# Questions and answers on a nanobody against a Tessaracoccus FAD-binding protein

The target is an FAD-binding protein from an unclassified Tessaracoccus, and the sequence shown may be only one of its domains. The binder is a nanobody of 121 residues. Both chains are numbered sequentially as shown.

Target sequence: MSSLQTSLPIAGFVIDDSACDVDDLAFCGGVQVTVAADESWDGLVERAVAEGWMGVEALSGIPGTVADVVRANSAAYGQAVADTVASVRTWDRVADAQRTFPAVECAFVDGGSRFQEPLDDGGHRYELLDVAFLFKQGDFSAPIVDGVLAGALSVAVGARVPLAEVRAAALALPAVHETPSDPAPNPT

Starting binder sequence: QVQLQESGGGLVQAGGSLRLSCAASRSNDNFDSMNWYRQPPGMQRELVATITIDGSTEYADSVKGRFTISRDRARNTVYLQMNSLKPEDTGVYYCNANEDFRSMSLRVYYWGQGTQVTVSS

This is the structural model for those sequences.
């Protein structure tokens, strides 16, 4: 006995999405972004805002590379880079081999990660090669939890705000121009 | 933003057929490939079929000769025709698309929400 399947023509996006929880975008239309670790951090954030990749827009303006920010687990305004990292591909200078760490093995803490392990030459044991991020997609931020950012946006804490407006506010705040440290409370 | 929406899953008896569809929310002219993955119950997600921008196709050994991936560029849609279905083909089927951004060393993978395929004996 053969099965019968009816395929409806797809015109735009009139498709039943009942298997997707509309209130939880992590299960519907998520995006994985793998970026070379030596790319500009703020360059990635600018692209993320333009593409609707949520979770790093408040980290706008942090100087340095993706590697610098991930190594330090930079955080500001209720966002931390670790919250979006899926994996980090590295060169292990001690083992003389490539090693990829899933997020749970990166040992992210406030202001740091396993990637801060030093070598005697003043460098780090792990040279970061690329980073895979997992982002939700959307035009609006998660609810704003930080009062300074909410004030700069002229919204109440808990408001959802267009990603580009979060970026503009983060760039305009005085702490955006400071060099980040481990841990960094605001981007600079 | 890019959204991928799968459809066409369901319950089917072994030996039957299903056709899965994956619609993209924008023109897919820039995707380097579009893919079907599946996740069998209790197992890791695995690649099933790939169609590249130039039209080349590749398949997992377990589905060669039974499954066919195809693309309708006008509708921004990729299909997976699944014939001679087996209980081992049961799982959640995910559409995936990827692209490189030319101005950065950055590769993006878009995922759909999945559609359930259940093959009964």
């Amino acid at each position: 006995m053969s099965s019968l399947q009816t395929s409806l023509p797809i015109a735009g996006f009139v498709i039943d999405d009942s298997a997707c929880d509309v209130d939880d975008l992590a299960f519907c239309g998520g995006v994985q972004v793998t970026v070379a670790a030596d790319e500009s951090w703020d360059g990635l954030v600018e692209r993320a805002v333009a593409e609707g990749w949520m979770g790093v827009e408040a980290l706008s303006g942090i100087p340095g590379t993706v590697a610098d920010v991930v190594r330090a687990n930079s955080a500001a305004y209720g966002q931390a880079v670790a919250d979006t990292v899926a994996s980090v591909r590295t060169w292990d200078r001690v083992a003389d081999a490539q090693r990829t760490f899933p997020a749970v093995e990166c040992a992210f803490v406030d202001g740091g990660s396993r990637f801060q392990e030093p070598l005697d030459d003043g460098g780090h044991r792990y040279e970061l090669l690329d980073v895979a991020f997992l982002f939700k997609q959307g035009d609006f931020s998660a609810p704003i939890v930080d009062g300074v950012l909410a004030g700069a946006l002229s919204v109440a804490v808990g408001a959802r705000v267009p990603l580009a407006e979060v970026r503009a506010a983060a760039l305009a705040l005085p702490a955006v121009h400071e060099t980040p440290s481990d841990p960094a409370p605001n981007p600079t | 933003q890019v959204q991928l929406q799968e459809s066409g899953g369901g319950l089917v008896q072994a030996g039957g057929s299903l056709r899965l569809s994956c619609a993209a929310s924008r023109s897919n002219d820039n995707f380097d490939s579009m893919n079907w993955y599946r996740q069998p119950p209790g197992m890791q997600r695995e690649l099933v079929a790939t169609i590249t921008i130039d039209g080349s196709t590749e398949y997992a050994d377990s589905v060669k000769g039974r499954f066919t991936i195809s693309r309708d560029r006008a509708r921004n849609t990729v299909y997976l025709q699944m014939n001679s279905l087996k209980p081992e083909d049961t799982g959640v089927y995910y559409c995936n698309a990827n692209e490189d951004f030319r101005s950065m060393s950055l590769r993006v993978y878009y995922w759909g929400q999945g559609t359930q395929v259940t093959v009964s004996s």

All structures and binding outcomes here come from computation, not from measurement, so each is a prediction.

## The site and the starting interface

Q: Where does the starting nanobody sit?

A: In the model it leans mostly on its third loop, CDR3, which includes Asn98 through Tyr110. Binder residues Ser105, Arg107 and Tyr109 pair backbone to backbone with the target strand at Ala36, Thr34 and Gln32. Between them, Leu106 and Val108 rest on the target's Val33 and Trp53, with Leu106 also reaching Val35. Phe101 meets the target's Arg47, Glu51 and Trp53, Met104 covers Glu39, Gly43, Leu44 and Arg47, and Tyr110 lies on Val31. Framework residues Gln1 and Val2 touch the loop around the target's Gln137. Each design below is compared with the incumbent, the best design so far.

## Along the strand from Val35 to Val31

Q: Can Leu106→Gln, Tyr109→Trp and Tyr110→Lys together be regarded as beneficial for engagement of the target?

A: No, they are predicted to be strongly detrimental, and the incumbent stays. Leu106 sits among the target's Val33, Val35 and Trp53, Tyr109 lies on Gln32, and Tyr110 on Val31. The new design has no trustworthy placement, so its contacts cannot be read. One likely factor is that polar Gln106 suits that nonpolar pocket poorly.

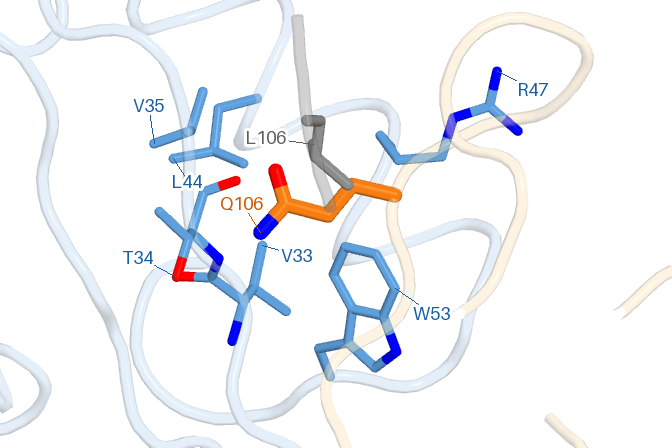
Leu106→Gln, laid onto the earlier pose, near target residues Val33, Val35 and Trp53; the old side chain is gray, the new one orange and the target's residues blue. Each close-up shows one of several predicted models, with close polar atoms joined by dashes; the description keeps to bonds found in a majority of the models.

Q: Do Leu106→Ile, Tyr109→Gly and Tyr110→Asp weaken the interaction between the binder and the target?

A: Yes, the predicted interaction is far weaker, and the incumbent stays. Again the model finds no placement it can trust. Ile106 is still nonpolar, so polarity at that position cannot be the whole story. Gly109 and Asp110 both give up an aromatic ring that touches the target, at Gln32 and Val31, which may contribute.

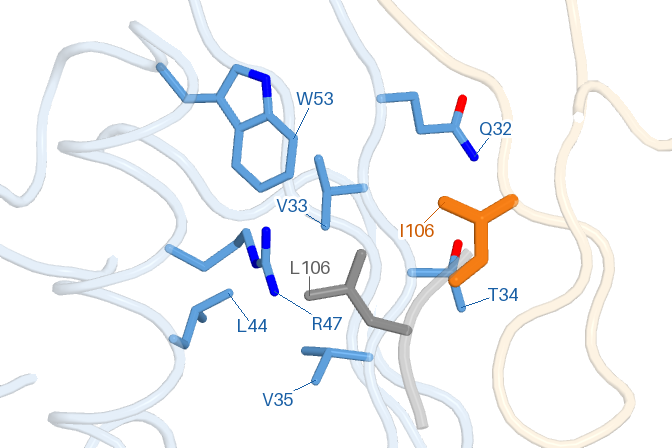
Leu106→Ile, laid onto the earlier pose, near target residues Val33, Val35 and Trp53.

Q: With Glu99→Arg, Arg107→Glu and Tyr109→Gln, is binding to the target tightened or loosened?

A: Tightened, by the model's estimate, so all three replacements carry forward. Glu99 has no steady contact, whereas Arg99 forms a salt bridge with the target's Glu51, a pairing of opposite charges that plausibly helps. Glu107 and Gln109 keep the backbone pairing with Thr34 and Gln32, though Gln109 no longer lies on Gln32. The pose shifts: Tyr110 gains Gln137, while Ser103 loses its hydrogen bond to Arg47 and Trp111 its backbone bond to Gly30. The three arrive together, so the gain cannot be assigned to one.

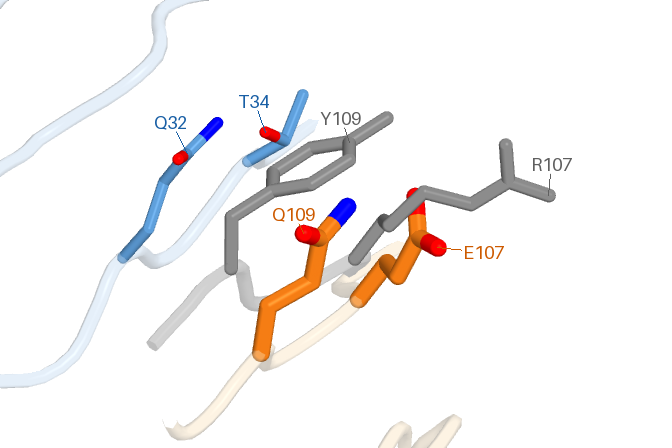
Tyr109→Gln and Arg107→Glu beside target residues Gln32 and Thr34.

## Around Arg47, Glu39 and the strand's outer end

Q: Would Phe101→Tyr, Glu107→Leu and Tyr110→Phe help or hurt the interaction with the target?

A: Hurt, according to the prediction, and the incumbent stays. Phe101 rests against the target's Arg47, Glu51 and Trp53; Tyr101 keeps Arg47 and gains a hydrogen bond to Glu51, but loses its hold on Trp53. Leu107 keeps the backbone pairing with Thr34, and Phe110 still covers Val31 and Gln137. The lost contact between nonpolar rings may cost more than the new hydrogen bond returns.

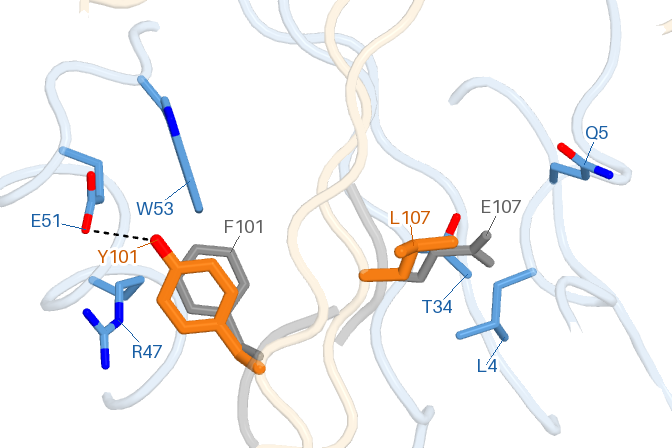
Glu107→Leu and Phe101→Tyr near target residues Thr34, Arg47, Glu51 and Trp53.

Q: How do Met104→Leu, Ser105→Thr and Glu107→Asp change binding to the target?

A: They erode it, in the model's view, and the incumbent stays. Met104 rests on the target's Glu39, while Leu104 only grazes Glu39 and Arg47. Thr105 keeps every contact of Ser105 and adds a hydrogen bond to Glu39 and contact with Ala36. Asp107 pairs with Thr34 as before. The weaker contact at 104 is the one visible loss, and perhaps part of the reason.

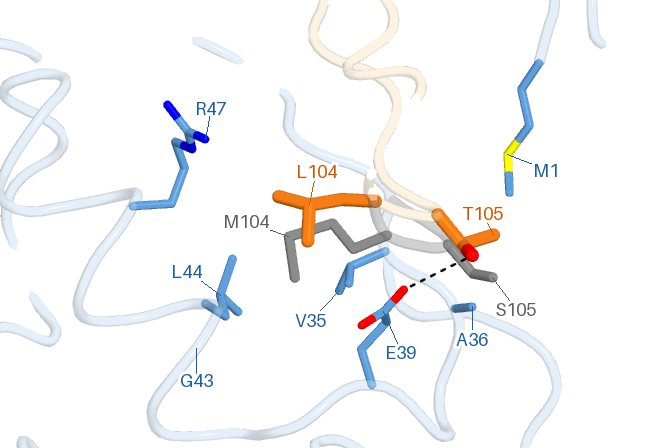
Ser105→Thr and Met104→Leu near target residues Ala36, Glu39 and Arg47.

Q: True or false: compared with the incumbent, Arg102→Lys, Ser105→Gly and Gln109→Phe change binding to the target very little?

A: False; predicted binding deteriorates, and the incumbent stays. Residue 102 has no steady contact either way. Gly105 keeps its backbone pairing with Ala36 but loses both the backbone hydrogen bond to Glu39 and the contact with that residue. Phe109 reaches the target's Ser7 and Pro9, yet the shifted pose costs Gln1 its bond to Asp139, Met104 its contact with Glu39 and Leu106 its contact with Val33. The new aromatic contacts seem not to repay these losses.

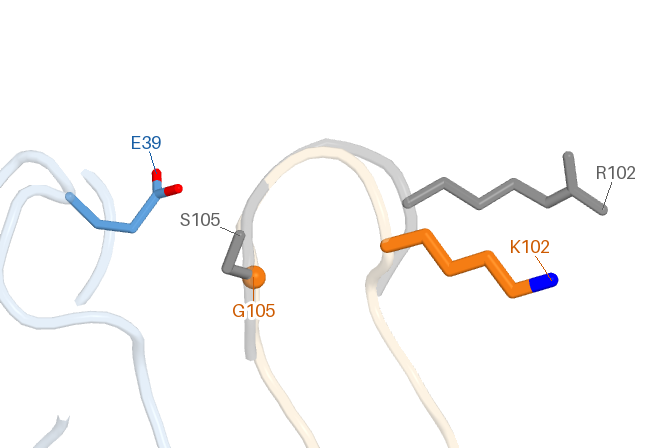
Ser105→Gly and Arg102→Lys near target residue Glu39, with the old binder laid onto the new pose.

Q: Can Ser56→Asp, Ser105→Gly and Gln109→Trp be regarded as beneficial for engagement of the target?

A: No, the prediction calls them detrimental, and the incumbent stays. Residue 56, in CDR2, touches nothing steadily before or after. Trp109 gains the target's Gln5, Leu8 and Gln32, and the shifted pose brings a salt bridge from binder Arg26 to Glu51 and contact between binder Leu47 and Gln5. Gly105 again loses Glu39, and Met104 moves from Glu39 to Arg47. The lost contacts at Glu39 may matter, but the contacts alone do not settle why so many gains fail to pay.

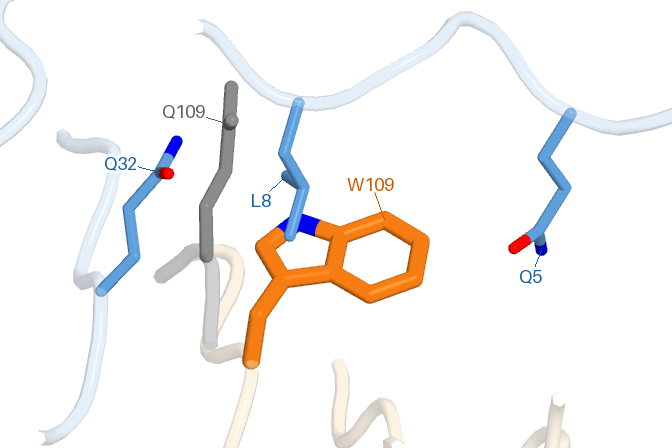
Gln109→Trp beside target residues Gln5, Leu8 and Gln32.

## From Glu51 across to Val31

Q: Do Arg99→Gly, Ser105→Leu and Tyr110→His weaken the interaction between the binder and the target?

A: Yes, the interaction is predicted to be far weaker, and the incumbent stays. Arg99 holds the target's Glu51, Ser105 engages Ala36 and Glu39, and Tyr110 covers Val31 and Gln137. No dependable placement emerges for the new design. Gly99 has no charge with which to answer Glu51, a plausible part of the loss.

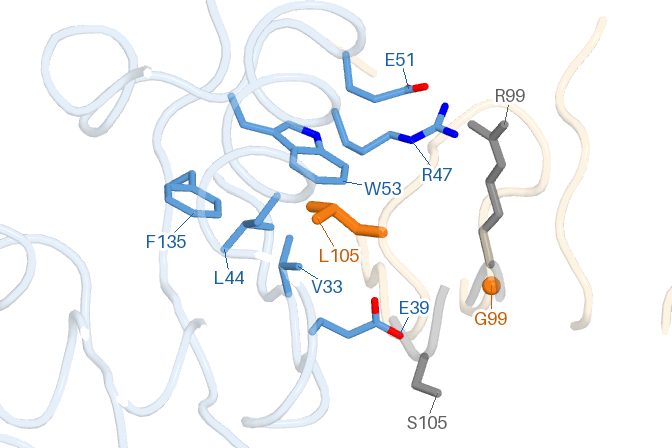
Ser105→Leu and Arg99→Gly, laid onto the earlier pose, near target residues Glu39 and Glu51.

Q: With Arg99→Pro, Val108→Ile and Tyr110→Phe, is binding to the target tightened or loosened?

A: Loosened, and by a wide margin in the prediction; the incumbent stays. Val108 touches the target's Val33 and Trp53, and Ile108 is only slightly larger and equally nonpolar. The model cannot place this design reliably, so the new contacts are unknown. Pro99, being uncharged, cannot replace the salt bridge to Glu51, which may be one cause.

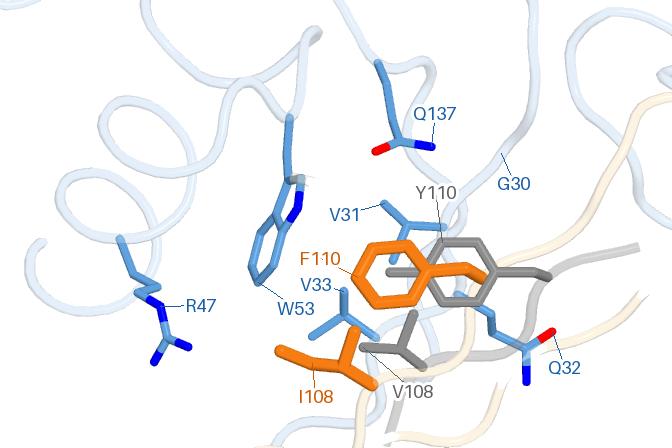
Val108→Ile and Tyr110→Phe near target residues Val31, Val33, Trp53 and Gln137.

Q: Would Arg99→Lys, Ser103→Tyr and Tyr110→Phe help or hurt the interaction with the target?

A: Hurt, and badly, by prediction; the incumbent stays. Lys99 keeps the positive charge, yet it makes no steady contact where Arg99 bridges to the target's Glu51. Tyr103 loses even the slight touch Ser103 has on Arg47, and Met104 lets go of Glu39. Phe110 holds Val31 and Gln137 as Tyr110 does. Losing the bridge to Glu51 probably contributes; charge alone evidently does not secure it.

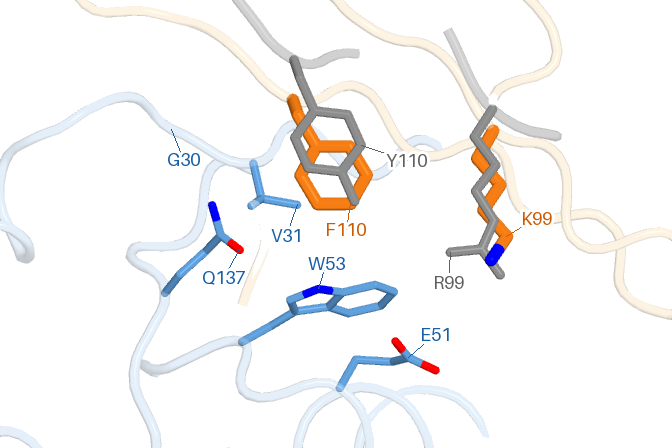
Tyr110→Phe and Arg99→Lys near target residues Val31, Glu51 and Gln137.

Q: How do Phe101→Leu, Ser103→Leu and Tyr110→Arg change binding to the target?

A: They erode predicted binding severely, and the incumbent stays. Phe101 rests on the target's Arg47, Glu51 and Trp53, Ser103 just reaches Arg47, and Tyr110 covers Val31 and Gln137. The model offers no firm placement for the replacements. Leu101 and Arg110 each remove an aromatic ring from the interface, which may be part of the problem.

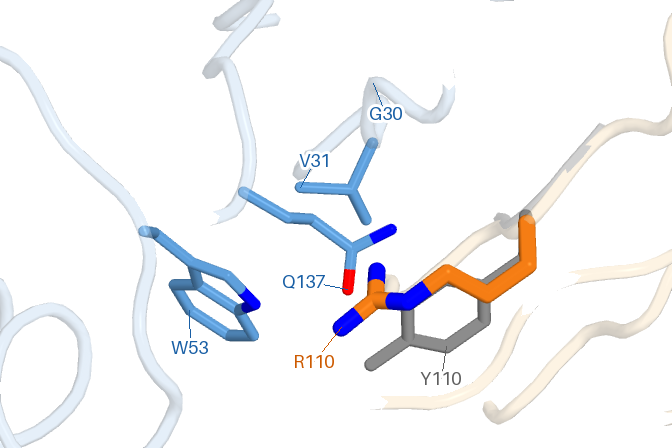
Tyr110→Arg, laid onto the earlier pose, near target residues Val31, Trp53 and Gln137.

## Arg47 and its surroundings

Q: True or false: compared with the incumbent, Ile53→Leu, Asn98→Leu and Ser103→Asp change binding to the target very little?

A: False; predicted binding improves, and all three replacements carry forward. Residues 53, in CDR2, and 98, in CDR3, have no steady contact with the target before or after. Asp103, by contrast, forms a salt bridge with the target's Arg47, where Ser103 only brushes it, and Met104 now touches Arg47 too. Opposite charges meeting at Arg47 are the likeliest reason, though the other two replacements are not tested apart.

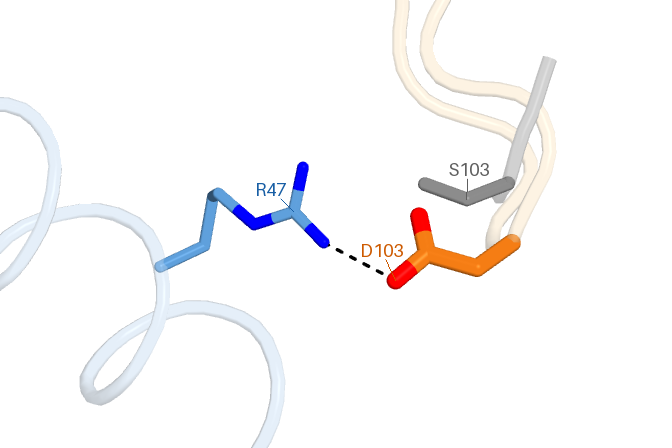
Ser103→Asp beside target residue Arg47.

Q: Can Glu107→Arg, Gln109→Leu and Tyr110→His be regarded as beneficial for engagement of the target?

A: No, they are detrimental in the prediction, and the incumbent stays. Arg107 and Leu109 keep the backbone pairing with the target's Thr34 and Gln32. His110 still meets Val31 but loses Gln137, while Ser105 gains a hydrogen bond to Glu39. The smaller ring at 110 may cover less of the target, but these modest changes do not fully explain the result.

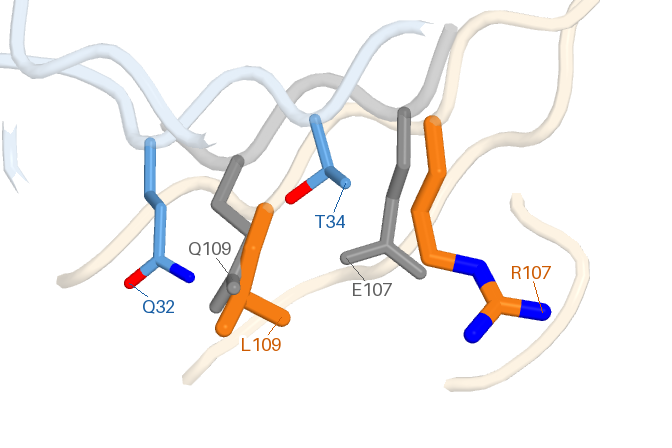
Glu107→Arg and Gln109→Leu beside target residues Gln32 and Thr34.

Q: Do Asp103→Gln, Leu106→Phe and Val108→Met weaken the interaction between the binder and the target?

A: Yes, it becomes far weaker in the prediction, and the incumbent stays. Asp103 bridges to the target's Arg47, Leu106 lies among Val33, Val35 and Trp53, and Val108 touches Val33 and Trp53. The new design lacks a credible placement. Phe106 and Met108 remain nonpolar but are larger, so crowding is possible, as is the loss of charge at 103.

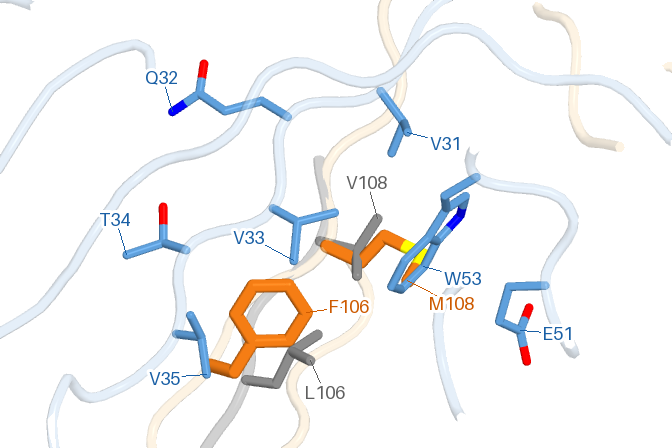
Leu106→Phe and Val108→Met, laid onto the earlier pose, near target residues Val33, Val35 and Trp53.

## Ala36, Glu39 and the paired strand

Q: With Ser105→Leu, Glu107→Asp and Tyr110→Phe, is binding to the target tightened or loosened?

A: Much loosened, by the model's reckoning, and the incumbent stays. Leu105 keeps its backbone pairing with the target's Ala36 and rests on that residue, but loses its backbone hydrogen bond to Glu39 and its contact there. Asp107 and Phe110 keep the contacts of the residues they replace. A bulky nonpolar side chain probably suits the neighborhood of charged Glu39 poorly.

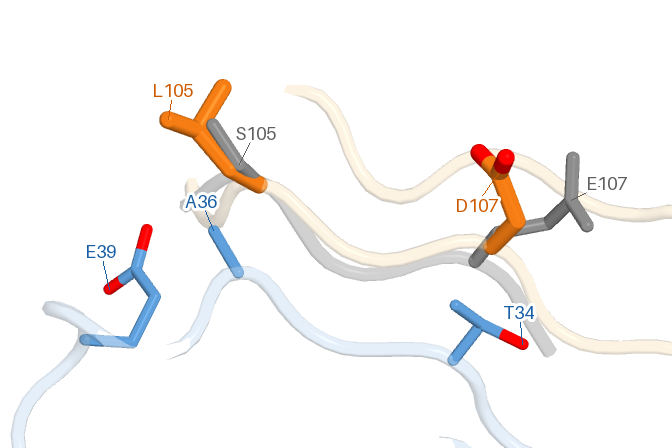
Ser105→Leu and Glu107→Asp near target residues Thr34, Ala36 and Glu39.

Q: Would Met104→Tyr, Ser105→Tyr and Glu107→Tyr help or hurt the interaction with the target?

A: Hurt, with a large predicted loss, and the incumbent stays. Tyr104 only skims the target's Val35 and Glu39, where Met104 sits against Glu39 and Arg47. Tyr105 still pairs with Ala36 and touches Glu39 but loses the backbone hydrogen bond to Glu39. Tyr107 keeps its pairing with Thr34. Asp103 also loses its salt bridge to Arg47, perhaps because three bulky rings disturb the loop.

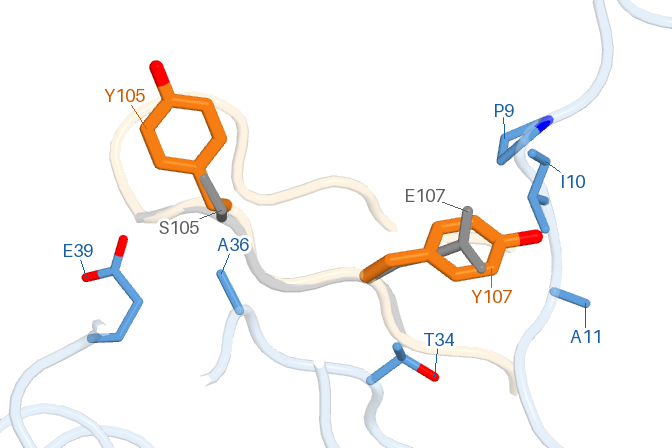
Ser105→Tyr and Glu107→Tyr near target residues Thr34, Ala36 and Glu39, with the old binder laid onto the new pose.

Q: How do Asp103→Trp, Ser105→Lys and Tyr110→Phe change binding to the target?

A: They erode it heavily, the prediction says, and the incumbent stays. Trp103 merely grazes the target's Arg47 in place of a salt bridge. Lys105 keeps Ala36 but loses Glu39 despite its opposite charge, and Met104 loses Glu39 as well. Phe110 holds its ground on Val31 and Gln137. Uncharged Trp103 cannot offer Arg47 a salt bridge, a likely contributor.

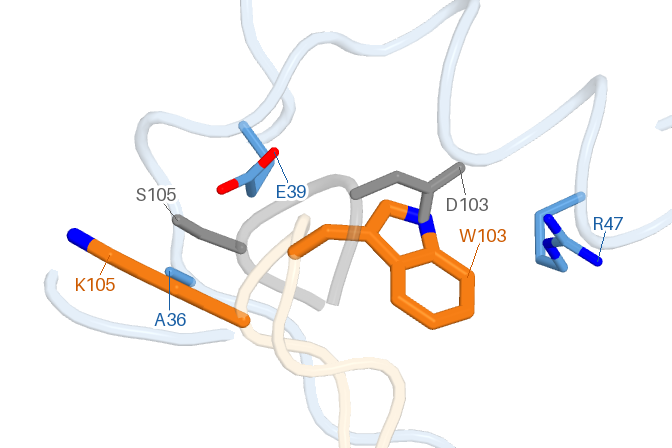
Ser105→Lys and Asp103→Trp near target residues Ala36, Glu39 and Arg47.

Q: True or false: compared with the incumbent, Arg26→Pro, Glu107→Asp and Gln109→Gly change binding to the target very little?

A: False; predicted binding deteriorates sharply, and the incumbent stays. Arg26, in CDR1, has no steady contact, while Glu107 and Gln109 pair by backbone with the target's Thr34 and Gln32. The model gives no reliable placement, so contacts cannot explain the loss. Gly109 may make the paired stretch too flexible.

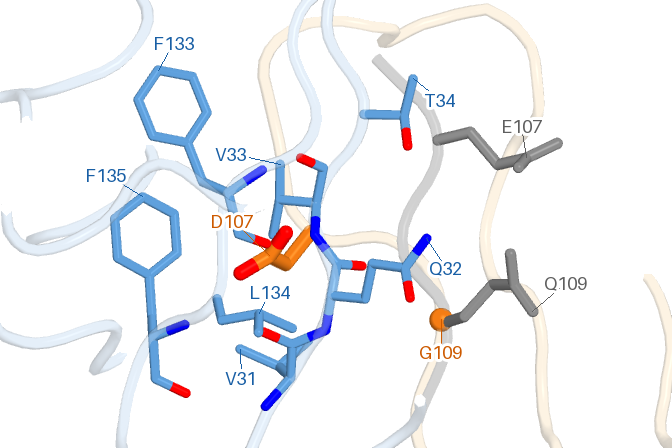
Glu107→Asp and Gln109→Gly, laid onto the earlier pose, near target residues Gln32 and Thr34.

## The overall best design

Q: Which design finishes best?

A: The one carrying Ile53→Leu, Asn98→Leu, Glu99→Arg, Ser103→Asp, Arg107→Glu and Tyr109→Gln. Its predicted binding is far better than the starting design's, with moderate confidence in the modelled interface.

Final binder sequence: QVQLQESGGGLVQAGGSLRLSCAASRSNDNFDSMNWYRQPPGMQRELVATITLDGSTEYADSVKGRFTISRDRARNTVYLQMNSLKPEDTGVYYCNALRDFRDMSLEVQYWGQGTQVTVSS

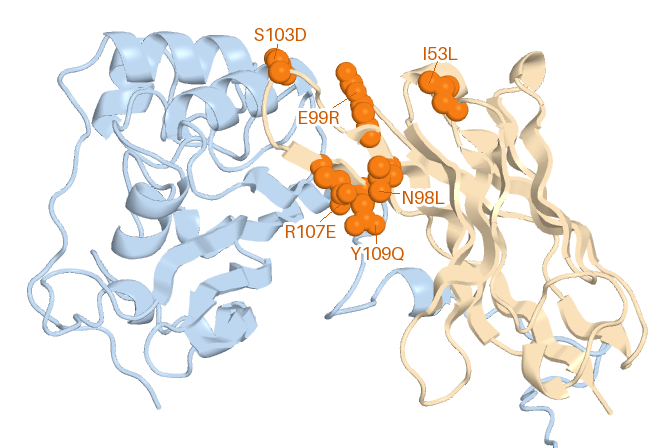
The whole final complex, with the target pale blue, the binder pale orange and the side chains that differ from the start shown as orange spheres.

## What this target wants from a binder

Q: Which positions carry the interface, and what does each need?

A: The predictions favor a CDR3 that pairs by backbone with the target's Ala36, Thr34 and Gln32 through residues 105, 107 and 109. That pairing survives many side chains, so it is not sufficient by itself. Glu107 and Gln109 serve in the best design, but their separate value is unproven.

Between these, positions 106 and 108 face the target's Val33 and Trp53. Leu106 and Val108 are favored; polar Gln106, and even nonpolar changes of shape or size, appear only in designs that fail in the model.

Charge matters at the edges. Arg99 suits the target's Glu51, and Lys99 does not reproduce its contact. Asp103 suits Arg47, where neutral replacements lose out. Phe101 is favored beside Trp53, and Met104 beside Glu39 and Arg47.

Q: What is best avoided?

A: At 105, the predictions favor small, polar Ser: Gly, Leu, Tyr and Lys all lose contacts with Glu39, while Thr keeps them but comes in a losing combination. At 110, they favor Tyr over charged residues or His; Phe keeps the same contacts, yet never appears in a winning design. Because replacements arrive in threes, each of these lessons is a lead to test singly, not a settled rule.